# Substitutions in a minibinder for an integron-associated effector binding protein

The starting design is a 66-residue, three-helix minibinder that lies against its target through helices 1 and 3. The target is an integron-associated effector binding domain protein from Bacilli.

Target sequence: MADYTLQHKKSFTLTAYGFSIQSNFQDMPAMLKEKAEFWSKLKADGRFDKLKEAAKDDREWSVNEVYQGKPWNYFAVEAGKSVADATRFIEFPDSDYIVVSGSGDKEALFDQLTYRAFGEVLAVITDYAYIGGPNATYRKDNGDGTFYGEFWVPVVRK

Starting design: DLSLFIYLFQMASAEFQLFKEGKKNKKEVLKDLESVEKYLKKQAKTPQGKKALKTFRKYKKDFEED

Binder helix 1 runs from the target's helical residues Asp111 and Tyr115, past Phe25 and Met31, to strand residues Asn64, Val66 and Tyr130. Binder helix 3 meets the target around Phe118 and Leu122. All structures and binding effects here are computed predictions, not experimental measurements.

## 1. F5Y+I6K+A14M

In binder helix 1, Phe5 touches target Tyr115 and Gly119, Ile6 touches target Asp111, and Ala14 touches target Val66. The F5Y+I6K+A14M variant shows poorer predicted binding. It has no reliably modelled position on the target, so contacts cannot explain the loss. The starting design stays.

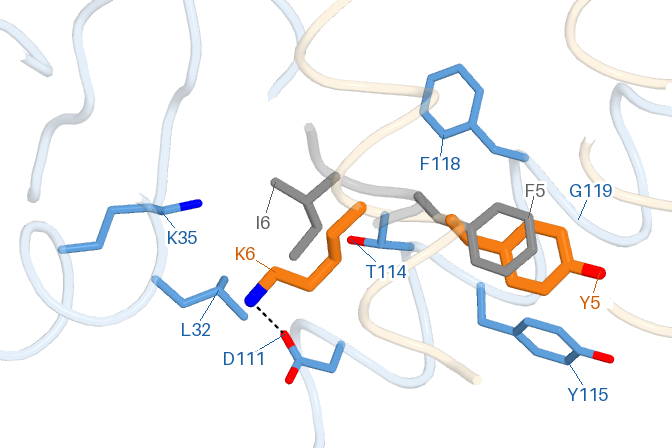
I6K and F5Y near target Asp111, Tyr115 and Phe118, with old side chains gray, new ones orange and target residues blue. Throughout, dashed lines are the polar contacts of just the one model drawn; only those that persist from model to model count as bonds in the text.

## 2. L8K

Binder Leu8, in helix 1, makes no consistent target contact. There is reason to expect that L8K makes binding weaker. The variant's placement is uncertain, though a charge may be unwelcome near the target's nonpolar Phe25 and Met28. Leucine stays.

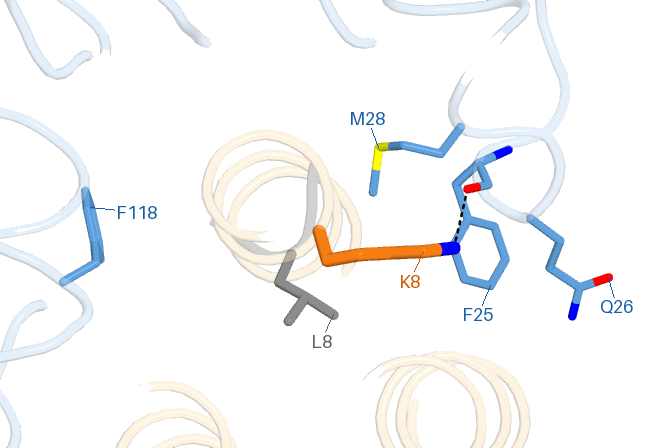
L8K with target Phe25, Gln26 and Met28.

## 3. L4P+D62S

Binder Leu4 grazes target Met28, and binder Asp62, in helix 3, forms a salt bridge with target Lys158. With L4P+D62S, the predicted hold on the target is looser. No dependable complex emerges. Proline can disturb a helix and serine cannot form a salt bridge, so either may be responsible. Neither is kept.

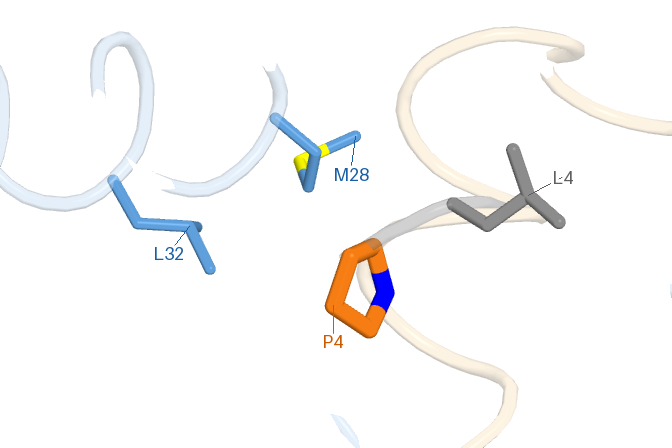
L4P with target Met28 and Leu32.

## 4. I6V+A14F

Binder Ile6 rests against target Asp111, and binder Ala14 reaches only target Val66. Set against the best design so far, I6V+A14F is predicted to bind better.

The binder shifts, bringing its Val6 against target Asp111, Thr114 and Tyr115 and letting its Ser3 hydrogen-bond to Asp111. Binder Phe14 now meets target Ile21, Asn64, Glu65, Val66 and Pro71. The ring plausibly fills space that alanine leaves empty, although the two effects cannot be separated. Both substitutions carry forward.

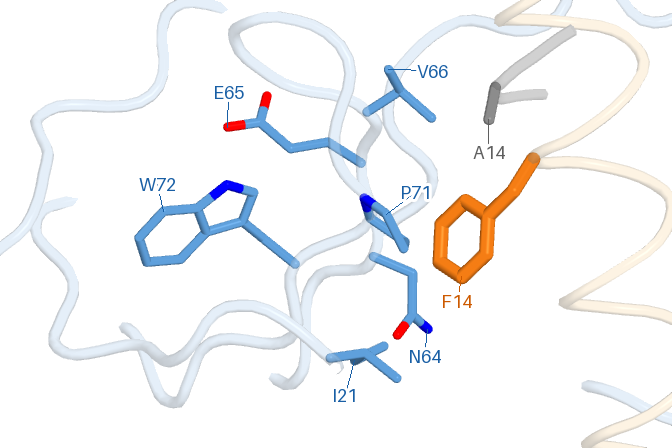
A14F with target Ile21, Asn64, Val66 and Pro71.

## 5. F9I

Binder Phe9, in helix 1, lies against target Tyr115, Phe118 and Gly119. F9I lowers predicted affinity relative to the best design so far. Isoleucine retains only Phe118, and binder Gln10 loses its hydrogen bond to target Asn135. A shorter, branched side chain apparently cannot span this aromatic patch, so phenylalanine stays.

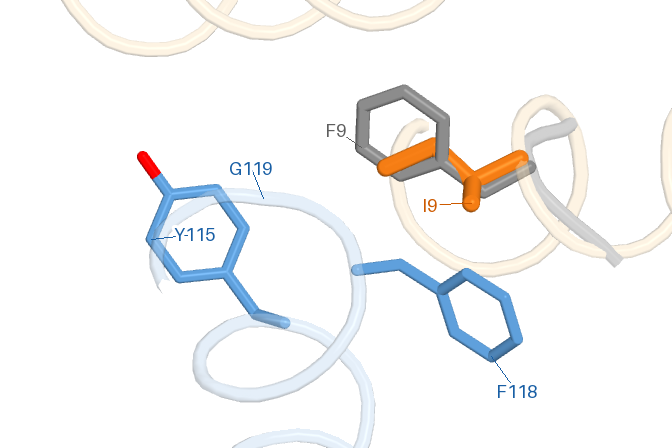
F9I with target Tyr115, Phe118 and Gly119.

## 6. L4W+Q10Y

Binder Leu4 touches target Met28, while binder Gln10 touches target Asn64 and hydrogen-bonds to Asn135. The L4W+Q10Y variant shows weaker computed binding.

Binder Trp4 gains no partners. Binder Tyr10 reaches target Ile21 and Met31 and hydrogen-bonds to Asn64 instead, while the bond from binder Ser3 to target Asp111 disappears. The added bulk may unsettle the helix's fit. Both substitutions are dropped.

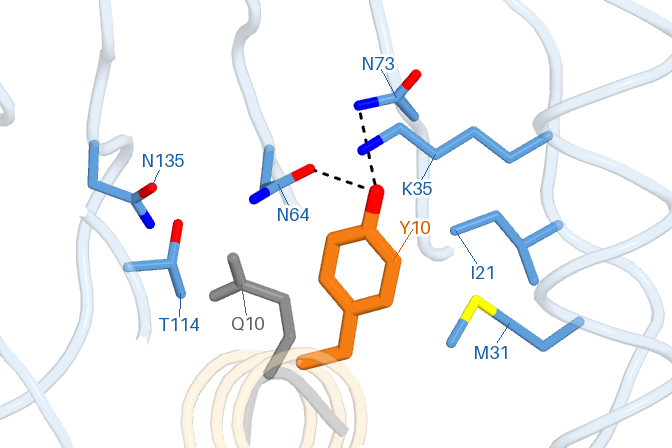
Q10Y with target Ile21, Met31, Asn64 and Asn135.

## 7. E21Q

Binder Glu21, late in helix 1, touches target Val66. E21Q is expected to make binding stronger. Glutamine keeps that contact and adds a hydrogen bond to the Val66 backbone. Its amide can donate a hydrogen bond, which a charged carboxylate cannot, and it avoids placing charge against valine. Either could explain the gain. E21Q carries forward.

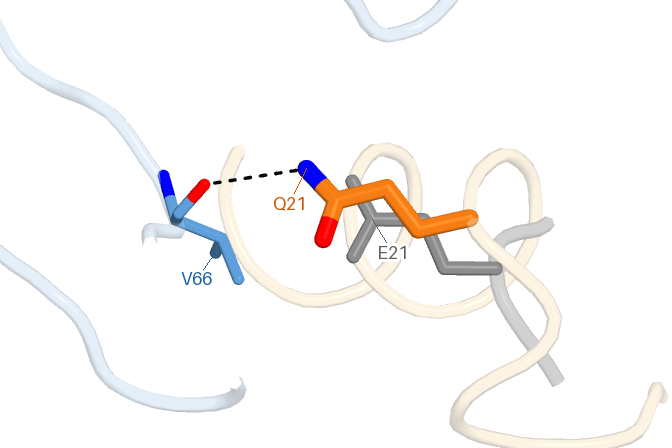
E21Q beside target Val66.

## 8. Y7I+F9V+Y59F

Binder Tyr7 touches target Phe25 and Met31, and binder Phe9 covers target Tyr115, Phe118 and Gly119. In helix 3, binder Tyr59 touches target Phe118 and Leu122 and hydrogen-bonds to the Phe118 backbone. The modelled effect of Y7I+F9V+Y59F is a looser hold.

Binder Ile7 meets target Met28, Met31 and Leu32. Binder Val9 and Phe59 each retain only target Phe118, and the tyrosine's hydrogen bond is gone. The resemblance to F9I makes position 9 a likely contributor. None is kept.

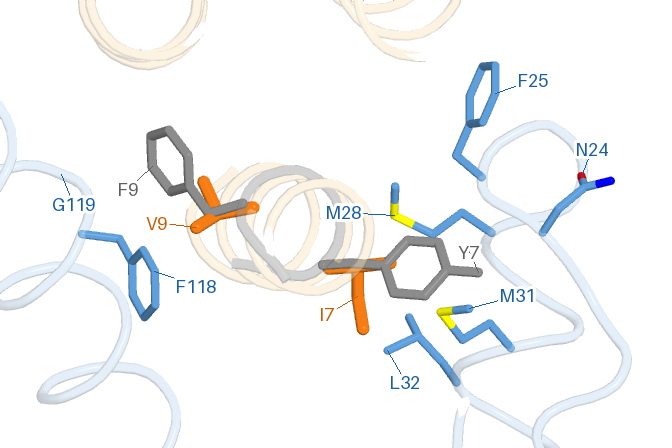
Y7I and F9V with target Phe25, Met28, Met31 and Phe118.

## 9. F16L+Q17A

Binder Phe16 lies against target Tyr130. Binder Gln17 touches target Glu65, Val66, Gly132 and Gly133, hydrogen-bonding to the backbones of Val66 and Gly133. Compared with the best design so far, F16L+Q17A has inferior predicted binding.

Binder Leu16 has no stable partner here, and Ala17 keeps only target Val66 and Gly132. Alanine has no amide to satisfy the exposed backbone, a likely cost. Both substitutions are dropped.

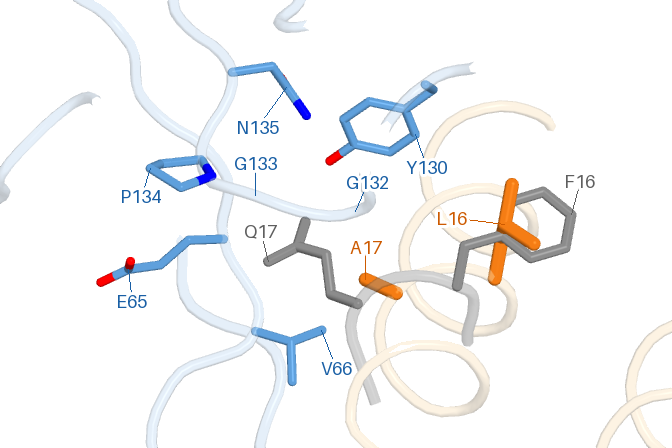
F16L and Q17A with target Val66, Tyr130, Gly132 and Gly133.

## 10. F5A+F14W

Binder Phe5 touches target Tyr115, and binder Phe14 occupies the site around target Ile21, Val66 and Pro71. F5A+F14W sharply decreases predicted affinity.

Binder Ala5 still meets Tyr115, and Trp14 adds target Met31, but hydrogen bonds to target Asp111 and Asn135 vanish. Tryptophan may be too large for the site, or alanine may cover Tyr115 too thinly. Both phenylalanines stay.

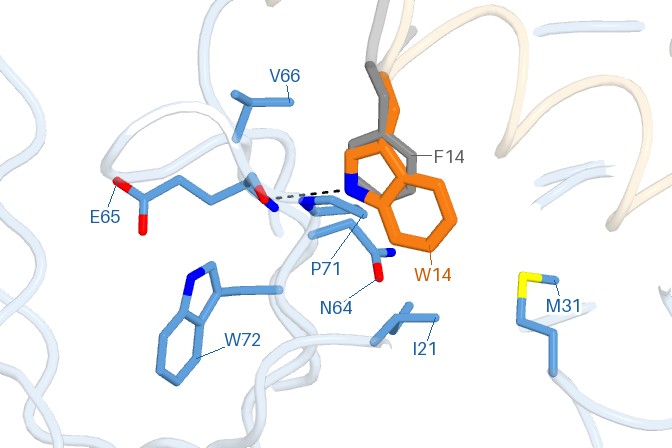
F14W with target Ile21, Met31, Val66 and Pro71.

## 11. L4I+Y7K+L18M

Along binder helix 1, Leu4 touches target Met28, Tyr7 touches target Phe25 and Met31, and Leu18 touches target Val66 and Gly69. The L4I+Y7K+L18M variant shows better predicted binding.

Binder Ile4 keeps Met28, and Met18 extends to target Lys70. Binder Lys7 lies along target Met28, Met31 and Leu32, presumably using its hydrocarbon stem, despite the like charge of target Lys35 nearby. Binder Leu8 also gains Met28. Broader nonpolar coverage may explain the improvement, but no substitution is isolated. All three carry forward.

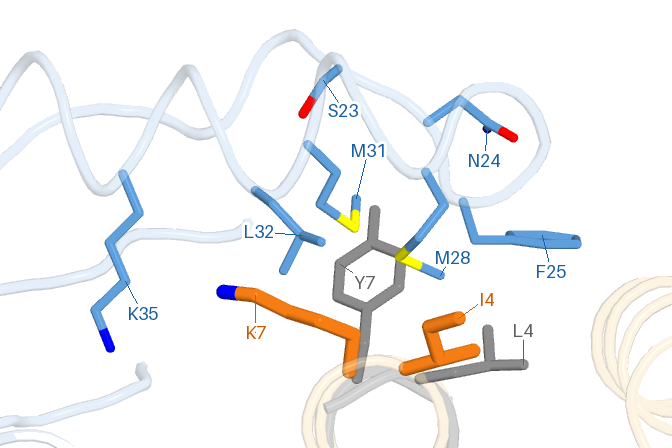
Y7K and L4I with target Met28, Met31, Leu32 and Lys35.

## 12. L2S+M11I+K20I

Binder Leu2 touches target Asp111, Gln112 and Tyr115, and binder Met11 touches target Phe25 and Met31. Binder Lys20 only brushes target Ile131 and Gly132. There is reason to expect that L2S+M11I+K20I makes binding much weaker.

Binder Ser2 loses the leucine's contacts, whereas Ile11 adds target Met28 and Ile20 remains marginal. Losing the nonpolar anchor at the start of helix 1 is a plausible cause. None is kept.

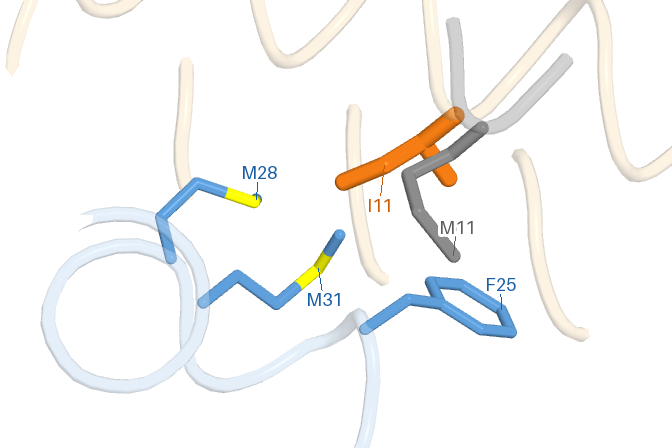
M11I with target Phe25, Met28 and Met31.

## 13. L2D+Q10S+Q21K

Binder Leu2 sits against target Asp111, Gln112 and Tyr115. Binder Gln10 skims target Asn64 and Thr114, and binder Gln21 hydrogen-bonds to the target's Val66 backbone. With L2D+Q10S+Q21K, the predicted hold is far looser.

The variant cannot be placed with confidence, so explanations are tentative. Binder Asp2 could repel target Asp111, and Lys21 gives up a favorable amide. All three are dropped.

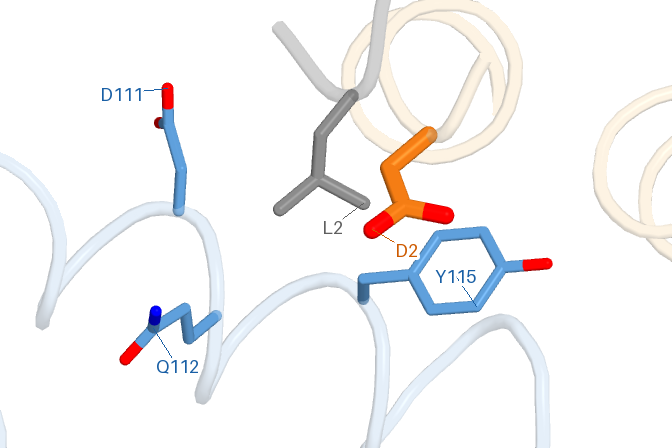
L2D laid onto the earlier design's pose, with target Asp111, Gln112 and Tyr115.

## 14. L2I+Q48L+T55A

Binder Leu2 touches target Asp111, Gln112 and Tyr115. In binder helix 3, Gln48 also touches Tyr115, while Thr55 touches target Gly119 and Ala123 and hydrogen-bonds to the Gly119 backbone. Against the best design so far, L2I+Q48L+T55A has superior predicted binding.

Binder Ile2 keeps the leucine's partners, and Ala55 retains only its contact with Gly119. Binder Leu48 lies against Tyr115 and hydrogen-bonds to it through the backbone, and binder Lys51 joins in contacting that tyrosine. Fuller enclosure of its ring may outweigh the lost threonine bond. All three carry forward together.

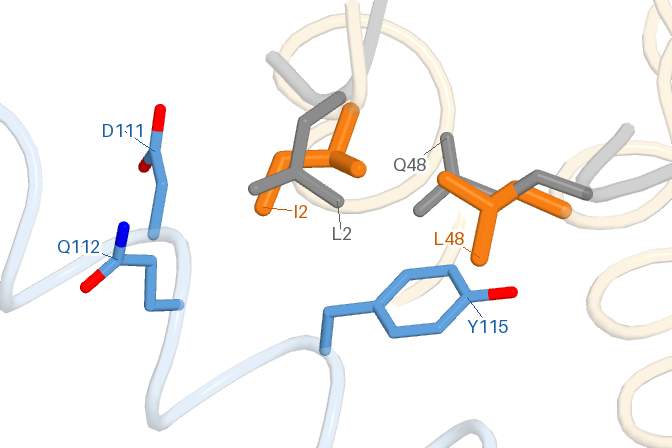
L2I and Q48L with target Asp111, Gln112 and Tyr115.

## 15. L8P+K20V

Binder Leu8 now touches target Phe25 and Met28, and binder Lys20 touches target Gly132. L8P+K20V greatly reduces predicted affinity.

Binder Pro8 keeps only Met28, Val20 makes just glancing contact, and binder Ile2, Ile4 and Lys7 each lose a partner. Proline lacks the backbone hydrogen that a helix needs and probably distorts this stretch. Neither substitution is kept.

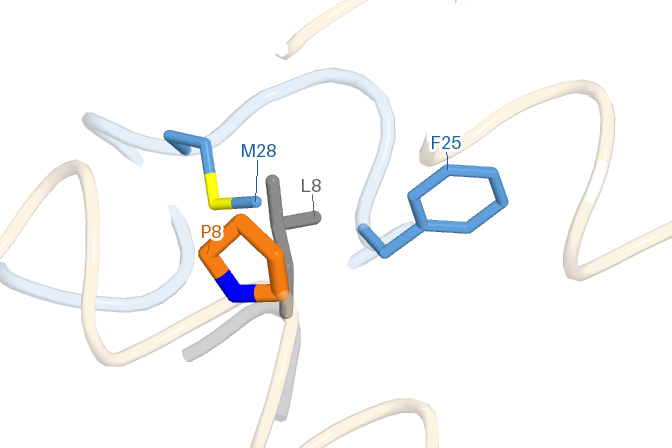
L8P with target Phe25 and Met28.

## 16. F16L+K23E+N25S

Binder Phe16 touches target Tyr130. In the following binder loop, Lys23 touches target Gly69 and Asn25 has no regular partner. The F16L+K23E+N25S variant shows essentially unchanged predicted binding.

Binder Leu16 and Glu23 keep those contacts, and Ser25 adds none. This tolerance of F16L points toward Q17A as the main cost in design 9, although the surrounding sequences differ. The best design so far stays.

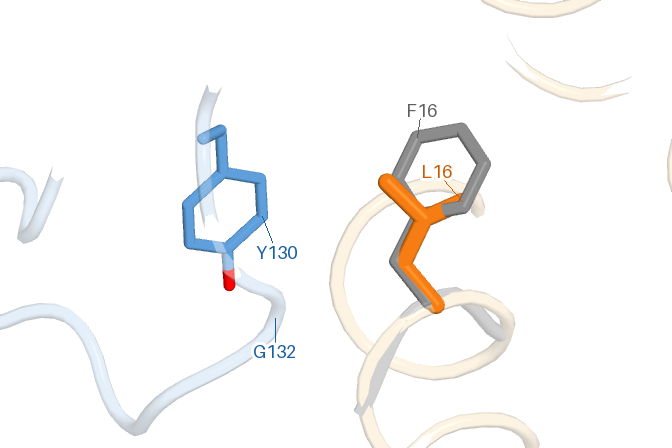
F16L with target Tyr130 and Gly132.

## 17. V6D+Y39M+K51R

Binder Val6 touches target Asp111, Thr114 and Tyr115, and binder Tyr39, in helix 2, touches target Phe25 and Gln26. Binder Lys51 meets Tyr115 and forms a salt bridge with target Glu120. V6D+Y39M+K51R is expected to make binding much weaker.

Binder Asp6 loses Tyr115 and puts negative charge beside Asp111. Binder Met39 and Arg51 make only faint contacts, and the Glu120 bridge is lost. Repulsion and thinner packing probably both contribute. None is kept.

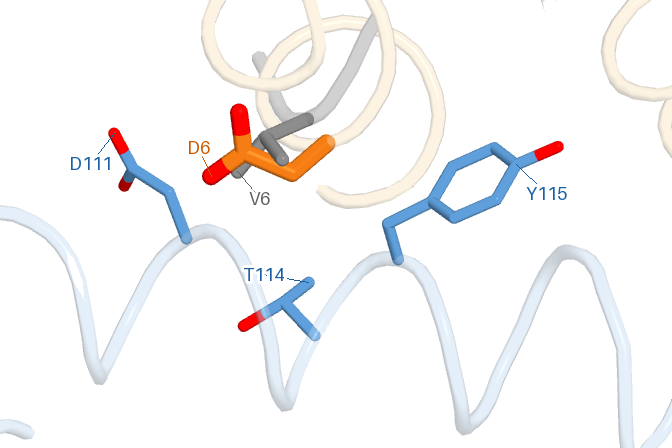
V6D with target Asp111, Thr114 and Tyr115.

## The final design and what the target favors

Design 14 is the best overall, carrying L2I+L4I+I6V+Y7K+A14F+L18M+E21Q+Q48L+T55A. Its interface is modelled with confidence, and its predicted binding is far better than the starting design's.

Final sequence: DISIFVKLFQMASFEFQMFKQGKKNKKEVLKDLESVEKYLKKQAKTPLGKKALKAFRKYKKDFEED

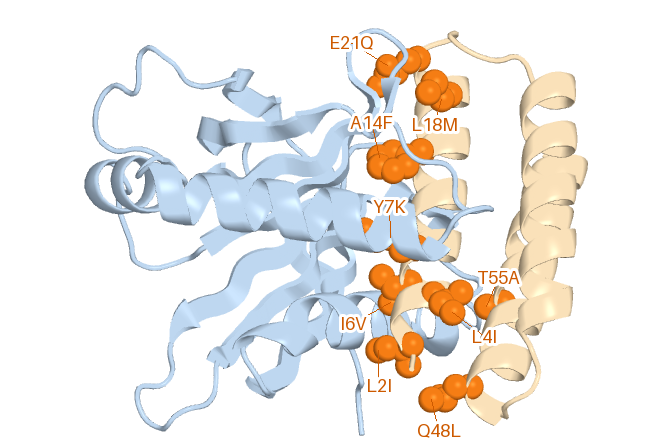
The final complex, with the target pale blue, the binder pale orange and side chains that differ from the start as orange spheres.

The predictions favor nonpolar side chains around target Tyr115 and Phe118: leucine or isoleucine at binder position 2, valine at 6, leucine at 48 and phenylalanine at 5 and 9. The target's Phe25, Met28 and Met31 patch suits hydrocarbon from binder positions 4, 7, 8 and 11, including a lysine stem. The site by target Ile21 and Pro71 suits phenylalanine at binder position 14.

The modelled polar contacts favor glutamine at binder positions 17 and 21 for the target backbone around Val66. Binder Ser3, Ser13, Lys51 and Tyr59 supply further bonds, while positions 16, 23 and 25 appear tolerant.

The predictions argue against proline in binder helix 1, acidic residues beside target Asp111, lysine at binder position 8, smaller branched residues at 9 and extra bulk at 10 or 14. Among these preferences, only those at positions 8, 9 and 21 have support from single substitutions; the rest are inferred from combinations and modelled contacts.